Biochemist: How does an antibody grip a helical surface where greasy side chains lie beside charged ones? That is the problem posed by the exodeoxyribonuclease 7 small subunit from Desulfovibrionaceae.

The target sequence is MTQATPRDTFEARATRLKEVVAALEKPDVPLEEAVALYKEGLTLARDCRQRLEQARHEVELLTREGQPEAAQ

The starting antibody Fv is VH: QVQLVQSGAEVKKPGASVKVSCKASGYTFIRYTINWVRQATGQGLEWMGGMVPIVQEAGYAQKFQGRVTMTTNTAISTAYMELSSLRSEDTAVYYCVRAKIDFFAPFAGKLHGPWGQGTLVTVSS VL: QSVLTQPPSASGTPGQRVTISCSGSSSNIGRYDVSWYQQLPGTAPKLLIYSNNKRPSGVPDRFSGSKSGTSASLAIGGLQSEDEADYYCAAADGSDDDSEVFGGGTRLTVL

Computed backbone of the complex, before any changes:
Amino acid sequence: MTQATPRDTFEARATRLKEVVAALEKPDVPLEEAVALYKEGLTLARDCRQRLEQARHEVELLTREGQPEAAQ
Amino acid sequence: QVQLVQSGAEVKKPGASVKVSCKASGYTFIRYTINWVRQATGQGLEWMGGMVPIVQEAGYAQKFQGRVTMTTNTAISTAYMELSSLRSEDTAVYYCVRAKIDFFAPFAGKLHGPWGQGTLVTVSS
Amino acid sequence: QSVLTQPPSASGTPGQRVTISCSGSSSNIGRYDVSWYQQLPGTAPKLLIYSNNKRPSGVPDRFSGSKSGTSASLAIGGLQSEDEADYYCAAADGSDDDSEVFGGGTRLTVL
């Protein structure tokens, strides 16, 4: 089964993004691997940003009388 | 100890270019970004751009597009900012600052520092 | 002038709590984390708050940050004479290719 819900995919990508950041901060990473990790991080962040914007809009639509309870 | 040391003050005429250097020490240079921020006398902070040494790519604030170039020489852990077509309003202190990578804003990383000591560039005719 | 709007000045007496506001838009504060910088006279800025409300090591817990919608606030409790400085908010801005933008700065005077 390869299908995942949007929330499950978001959590997995956010977790991987944290791992990418941690891996890049290690002093022993070869340059070629660092380049690959950096490019992966950019892709993950783009995906996460897109999903966060979608979720924010859904919360704003549900919040009719006040400002959203923002926590980002 | 992590340190950024910048080149000395410069006096330039309008229309000239200036290149400020920023030598880093005490950390793995390519694992962070270098950002450049300037401050005119008595004025606020202004972000100019950021440079990602891992991929040798830079992003610039729209105001400086076409006039600024940010580069690094990773062999000597040194970043450079060159500003061309100088005007009197470019008179400012120019800071380099080490930043953590922020994949949501890759060129404008989190400016955890340290900051360089600043380089005064004076543009006068 | 500055993309993020701060009051140009603020003041308080020792021991007082002072807040500094930072107003932005959906393209910056509404979308990206806010940071705050302290600049003591004659020195380079230093990071005071990152990720909206986190303090780097060495920053006293009387400094706190918050964010709501497109606005942010820096609070300084237990005001001390050494807190007299310029304070800047900053965030990325999606309308300028994710450039960093600063507020105009707030000069805090301790009376």
């Amino acid at each position: 089964m390869t299908q995942a819900t949007p929330r499950d995919t978001f959590e997995a990508r956010a977790t991987r993004l944290k791992e990418v950041v941690a891996a890049l901060e290690k002093p022993d990473v070869p340059l070629e691997e660092a380049v690959a990790l950096y490019k992966e991080g950019l892709t993950l962040a783009r995906d996460c940003r897109q999903r966060l914007e979608q979720a924010r809009h859904e919360v704003e639509l549900l919040t009719r009388e006040g400002q959203p309870e923002a926590a980002q | 100890q992590v340190q950024l040391v910048q080149s000395g003050a410069e006096v330039k005429k309008p229309g000239a270019s200036v290149k400020v250097s920023c030598k880093a020490s005490g950390y793995t240079f390519i694992r962070y970004t270098i950002n450049w921020v300037r401050q005119a006398t008595g004025q606020g902070l202004e972000w100019m751009g950021g440079m990602v040494p891992i991929v040798q790519e830079a992003g610039y604030a729209q105001k400086f597009q076409g006039r600024v170039t940010m580069t690094t020489n990773t062999a000597i852990s040194t970043a450079y900012m060159e500003l061309s077509s100088l005007r009197s309003e470019d008179t400012a202190v120019y800071y380099c600052v080490r930043a953590k990578i922020d994949f949501f804003a890759p060129f404008a990383g989190k400016l955890h520092g340290p900051w360089g000591q600043g380089t005064l560039v004076t543009v006068s005719s | 002038q500055s993309v993020l709007t701060q009051p140009p000045s603020a003041s308080g007496t020792p021991g007082q709590r002072v807040t500094i506001s930072c107003s932005g838009s959906s393209s910056n504060i509404g979308r990206y984390d806010v940071s705050w910088y302290q600049q003591l006279p004659g020195t380079a800025p230093k990071l005071l708050i990152y990720s909206n409300n986190k303090r780097p090591s060495g920053v006293p817990d009387r400094f706190s940050g918050s964010k709501s919608g497109t606005s942010a606030s820096l609070a300084i409790g237990g005001l001390q004479s050494e807190d007299e400085a310029d304070y800047y908010c900053a965030a990325a801005d999606g309308s300028d290719d994710d450039s960093e933008v600063f507020g105009g700065g707030t000069r805090l005077t301790v009376l």

Structural biologist: Every structure and binding effect here is computed, not measured. Numbering runs sequentially along each chain, and binder residues are marked heavy or light.

Biochemist: What does heavy F104V, in CDR-H3, do to complex formation?

Structural biologist: It is predicted to disfavour it. The phenylalanine rests against target L17, A45 and C48, while its backbone hydrogen-bonds to R49. Valine yields no reliable pose, perhaps because it is too short to fill that patch.

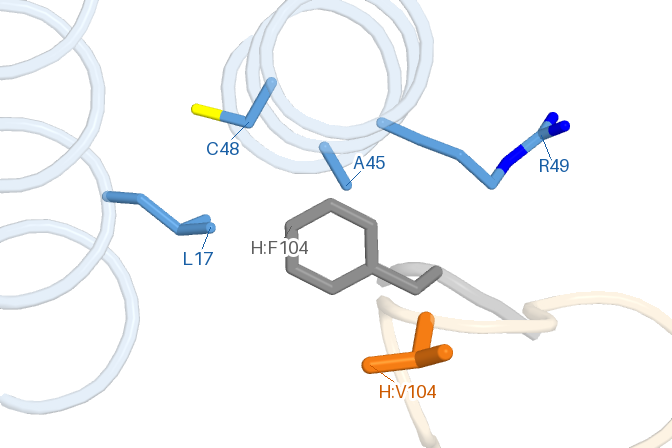
Heavy F104V near target L17, A45, C48 and R49, with the old side chain gray, the new one orange and target residues blue. Each close-up shows one of several predicted models, with close polar atoms joined by dashes; a bond that most other predictions lack is treated as absent in the text.

Biochemist: Could heavy F104H cost the binder some grip?

Structural biologist: Yes, the predicted grip loosens, again without a dependable pose. Histidine keeps a ring, but a smaller, polar one, probably a poor partner for target L17.

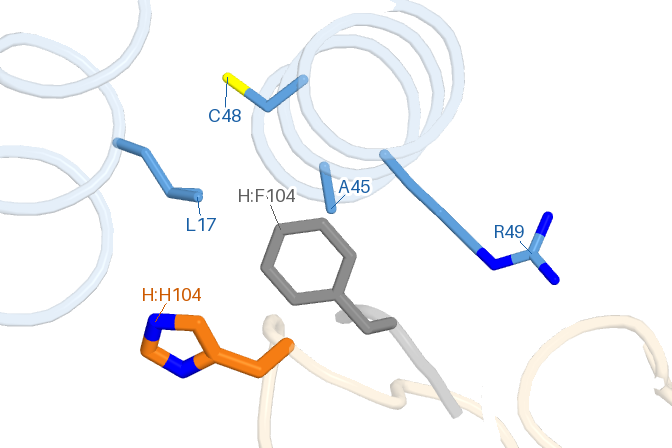
Heavy F104H beside target L17, A45, C48 and R49.

Biochemist: Characterise heavy I54V, in CDR-H2.

Structural biologist: Predicted binding is essentially unchanged. Valine keeps isoleucine's contacts with target V35 and Y38 and adds A34, so losing a methyl seems tolerable. The starting design remains the running best.

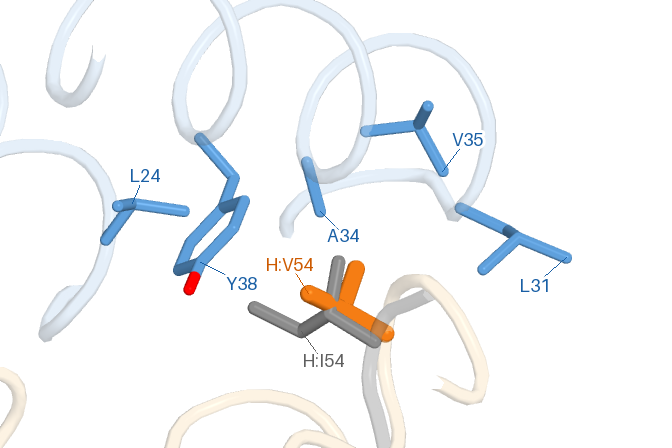
Heavy I54V with target A34, V35 and Y38.

Biochemist: With heavy F103L, would the binder hold more firmly?

Structural biologist: No, less firmly, by prediction. This CDR-H3 ring nestles among target L17, V20, V21, L24, Y38, G41 and L42. Leucine gives no trustworthy pose, suggesting that greasiness alone is insufficient.

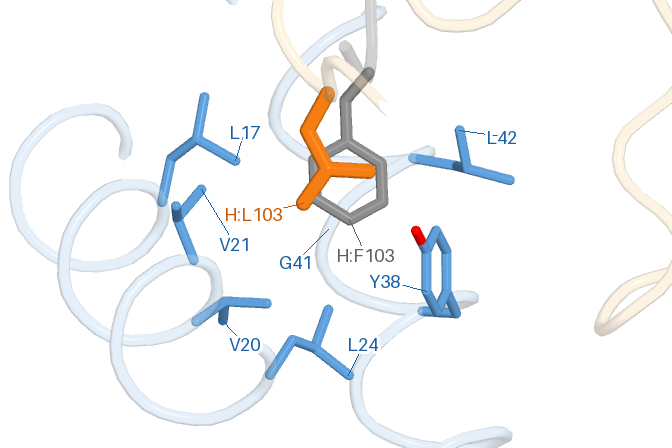
Heavy F103L amid target L17, V20, V21, L24, Y38, G41 and L42.

Biochemist: Does heavy T33V, in CDR-H1, make a better binder?

Structural biologist: It is predicted to, and this becomes the running best. Neither residue steadily touches the target, though heavy I54 gains contact with target A34. Replacing a hydroxyl with a methyl may settle the neighbouring loops, but the contacts do not establish that.

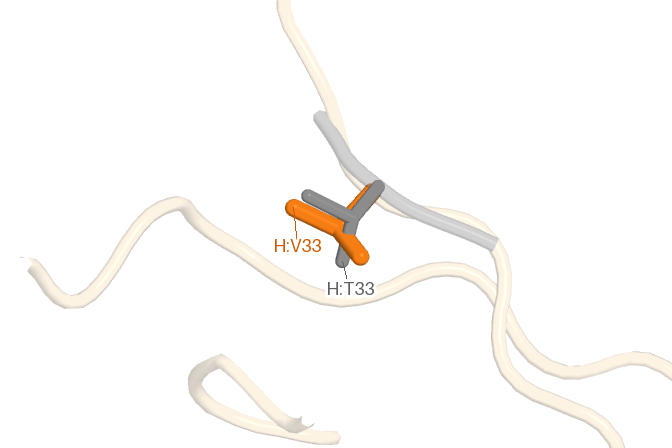
Heavy T33V, with no target residue close enough to draw.

Biochemist: On that background, how does heavy F103L affect complex formation?

Structural biologist: It is predicted to be disfavoured. Leucine keeps target Y38, G41 and L42 but loses L17, V20, V21 and L24. Heavy I30 and V55 pick up target L31 and K39 respectively, without compensating. The ring apparently bridges helices that leucine cannot span.

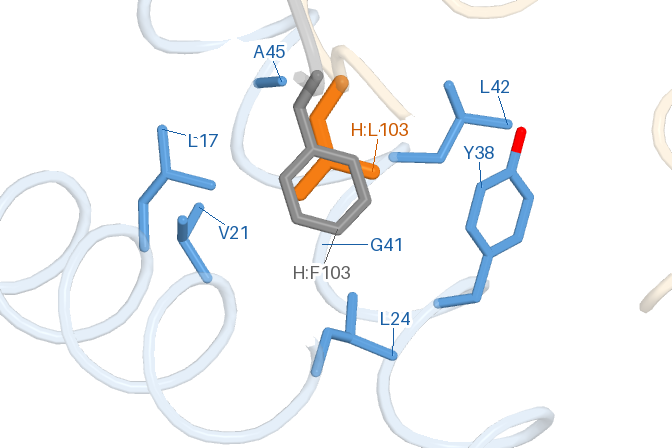
Heavy F103L with target L17, V21, L24, Y38, G41 and L42.

Biochemist: Could heavy I101V, in CDR-H3, weaken the grip?

Structural biologist: Yes, the modelled grip slackens. Both residues lean on target Y38, so the contacts leave this unexplained; isoleucine's extra methyl may fill the space better.

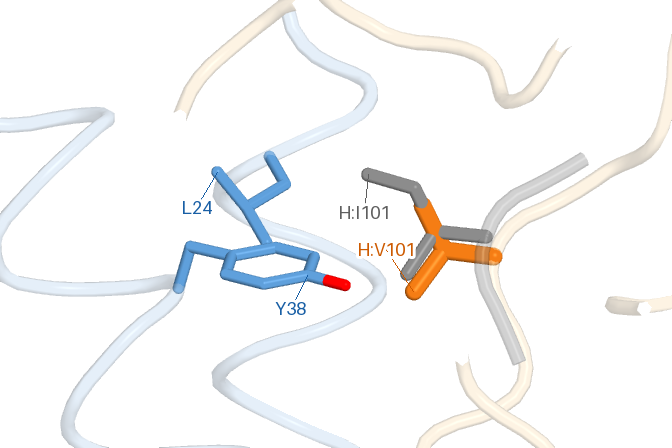
Heavy I101V near target L24 and Y38.

Biochemist: How would you characterise heavy F104M?

Structural biologist: Impaired binding is predicted. The backbone hydrogen bond to target R49 survives, but packing against L17, A45 and C48 disappears. Taken with valine and histidine, flexible methionine suggests that this patch needs a broad, nonpolar ring.

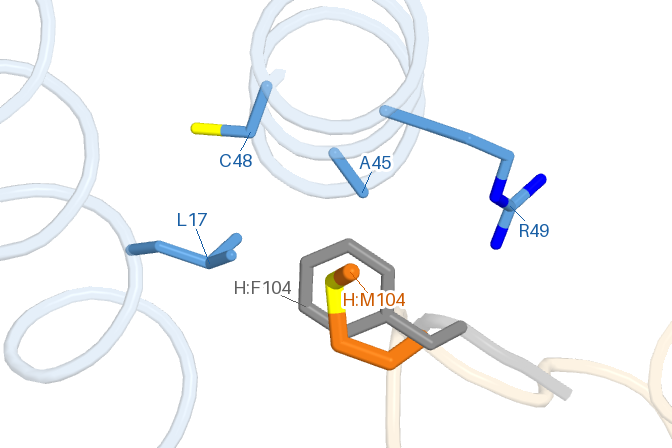
Heavy F104M beside target L17, A45, C48 and R49.

Biochemist: Would light R31K, in CDR-L1, give a firmer hold?

Structural biologist: No, a weaker one is predicted. The arginine pairs with target E53 in the starting design but has no stable partner in the running best, and lysine finds none either. The pose shifts and heavy I30 meets target L31, with no clear explanation for the loss.

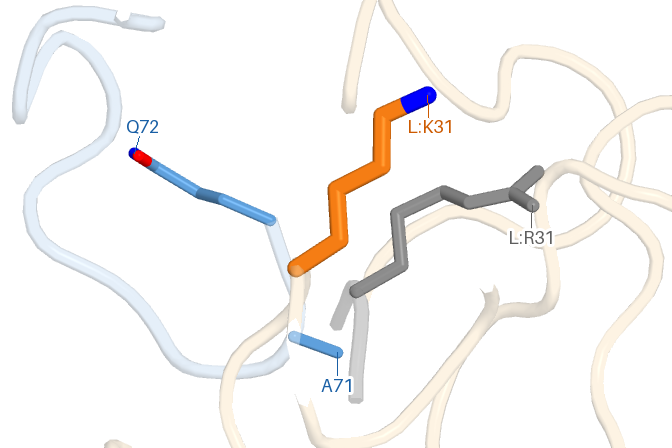
Light R31K near target A71 and Q72.

Biochemist: Is the binder better with light R31Q?

Structural biologist: No, it is predicted to be much the same. Glutamine only grazes target R56, so positive charge seems dispensable here. We keep arginine.

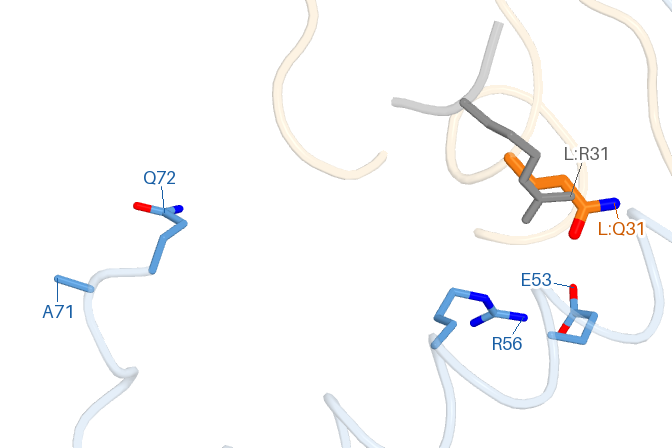
Light R31Q with target E53, R56, A71 and Q72.

Biochemist: What is the effect of heavy I54L on complex formation?

Structural biologist: It is predicted to be favoured, so this joins heavy T33V in the running best. The partners remain target A34, V35 and Y38. Leucine branches farther from the backbone and may fit them more comfortably, though the contacts show no difference.

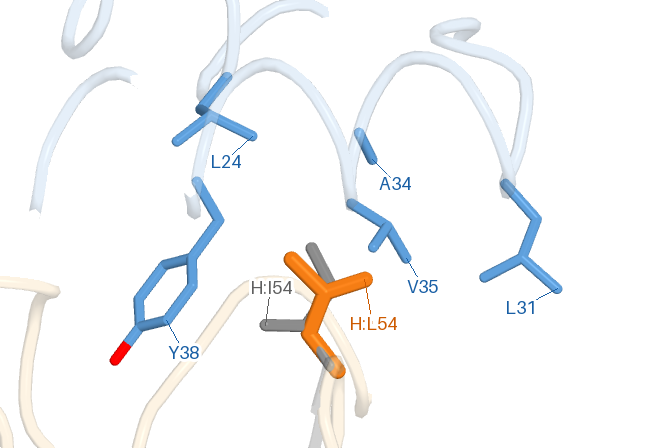
Heavy I54L against target A34, V35 and Y38.

Biochemist: Could heavy L54W cost some grip?

Structural biologist: Yes, the computed grip loosens. Tryptophan keeps leucine's partners and adds target L24, while heavy V55 gains target V35 and light Y32 gains target R49. But heavy R31 loses its hydrogen bond to the target L24 backbone, and light D98 its salt bridge to target R49. The bulk plausibly disturbs the wider fit.

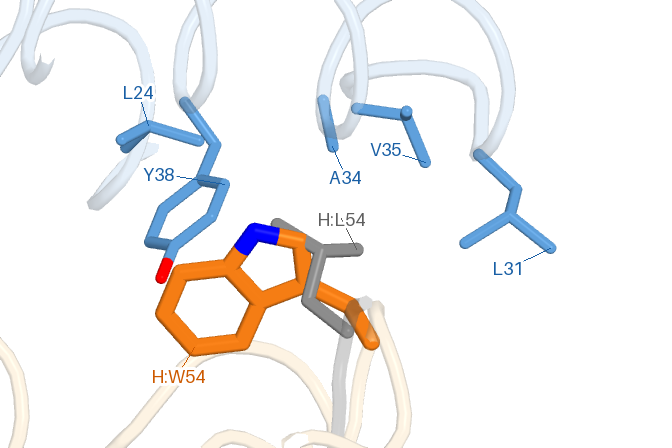
Heavy L54W with target L24, A34, V35 and Y38.

Biochemist: Characterise binding with heavy L54E.

Structural biologist: It is severely impaired in the prediction, with no credible pose. Burying a carboxylate against target A34, V35 and Y38 would probably cost hydration without supplying a countercharge.

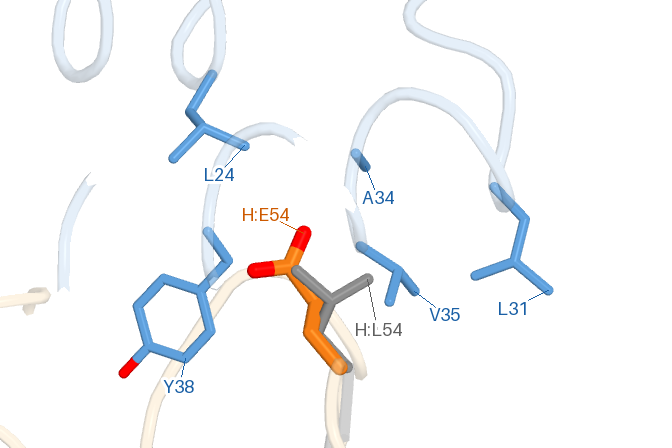
Heavy L54E near target A34, V35 and Y38.

Biochemist: Would the binder hold more firmly with heavy R31G, in CDR-H1?

Structural biologist: Yes, more firmly, as modelled, and this is the new running best. Arginine hydrogen-bonds to the backbone of target L24 and K26; glycine merely brushes L24 and E25, and heavy F103 loses target L24. However, heavy T28 now hydrogen-bonds to the target E25 backbone and lies against K26, while heavy Y32 settles on target E25. Removing the side chain seemingly lets the loop approach.

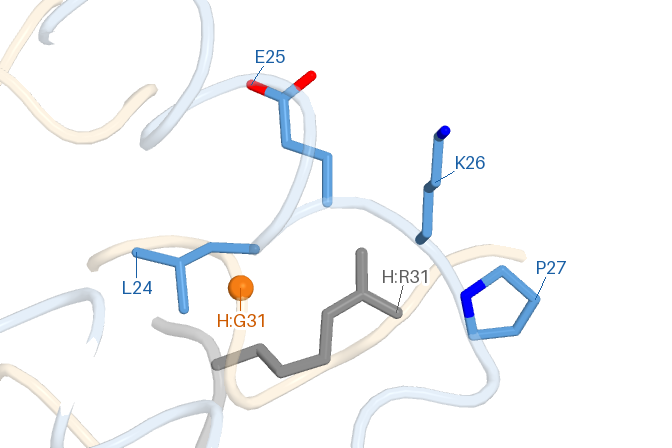
Heavy R31G beside target L24, E25, K26 and P27.

Biochemist: Does heavy G31Y improve the binder?

Structural biologist: No, it is predicted to be worse. Tyrosine hydrogen-bonds to the target V29 backbone and touches A34, and heavy F103 regains target L24. Yet those new heavy T28 and Y32 contacts vanish, supporting the idea that bulk here holds the loop away.

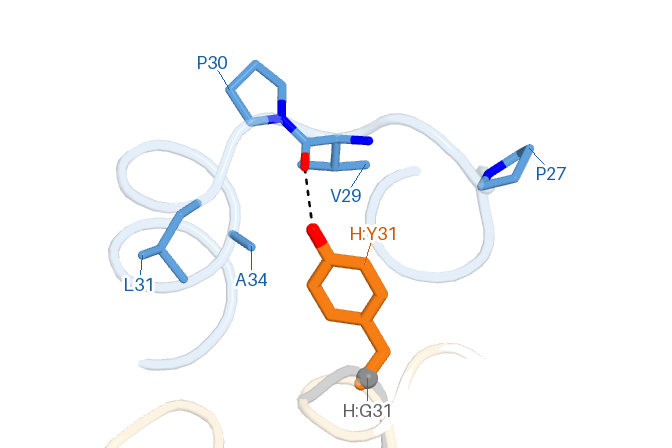
Heavy G31Y near target P27, V29 and A34, with the old binder laid onto the new pose.

Biochemist: And the effect of light D98Q, in CDR-L3, on complex formation?

Structural biologist: It is predicted to be about unaffected. The salt bridge to target R49 dwindles to a glancing contact, and light Y32 loses its hydrogen bond to that arginine. These polar links may gain little over contact with water. Aspartate stays.

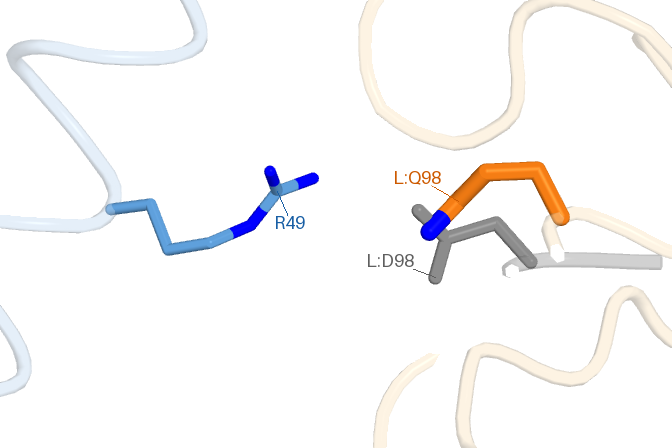
Light D98Q beside target R49.

Biochemist: Which design is best overall?

Structural biologist: The one carrying heavy R31G, T33V and I54L, with a confidently modelled interface and far better predicted binding than the start.

Its sequence is VH: QVQLVQSGAEVKKPGASVKVSCKASGYTFIGYVINWVRQATGQGLEWMGGMVPLVQEAGYAQKFQGRVTMTTNTAISTAYMELSSLRSEDTAVYYCVRAKIDFFAPFAGKLHGPWGQGTLVTVSS VL: QSVLTQPPSASGTPGQRVTISCSGSSSNIGRYDVSWYQQLPGTAPKLLIYSNNKRPSGVPDRFSGSKSGTSASLAIGGLQSEDEADYYCAAADGSDDDSEVFGGGTRLTVL

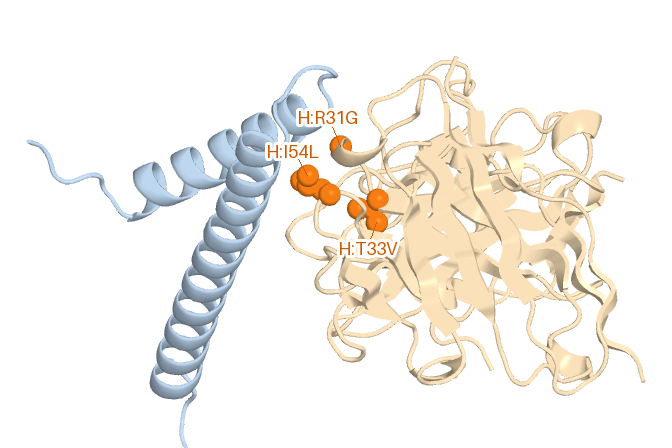
The final complex, with the target pale blue, the binder pale orange and side chains that differ from the start as orange spheres.

Biochemist: So what does this target want?

Structural biologist: The predictions favour a closely fitted nonpolar core. Heavy F103 spans target L17, V20, V21, Y38, G41 and L42, and heavy F104 covers L17, A45 and C48; both prefer phenylalanine to every substitution tried. Around target Y38, they favour isoleucine at heavy 101 and leucine at heavy 54, flanked by heavy V52 and V55.

In CDR-H1, they favour valine at heavy 33 and glycine at heavy 31, which appears to let heavy T28 and Y32 reach the target's E25 to P27 stretch. Heavy K100 also forms a salt bridge with target E25, though no round tests it. The charges at light 31 and 98 each look optional.

They count against trimming the CDR-H3 hydrophobes, placing an acid or tryptophan at heavy 54, adding bulk at heavy 31, and using lysine at light 31.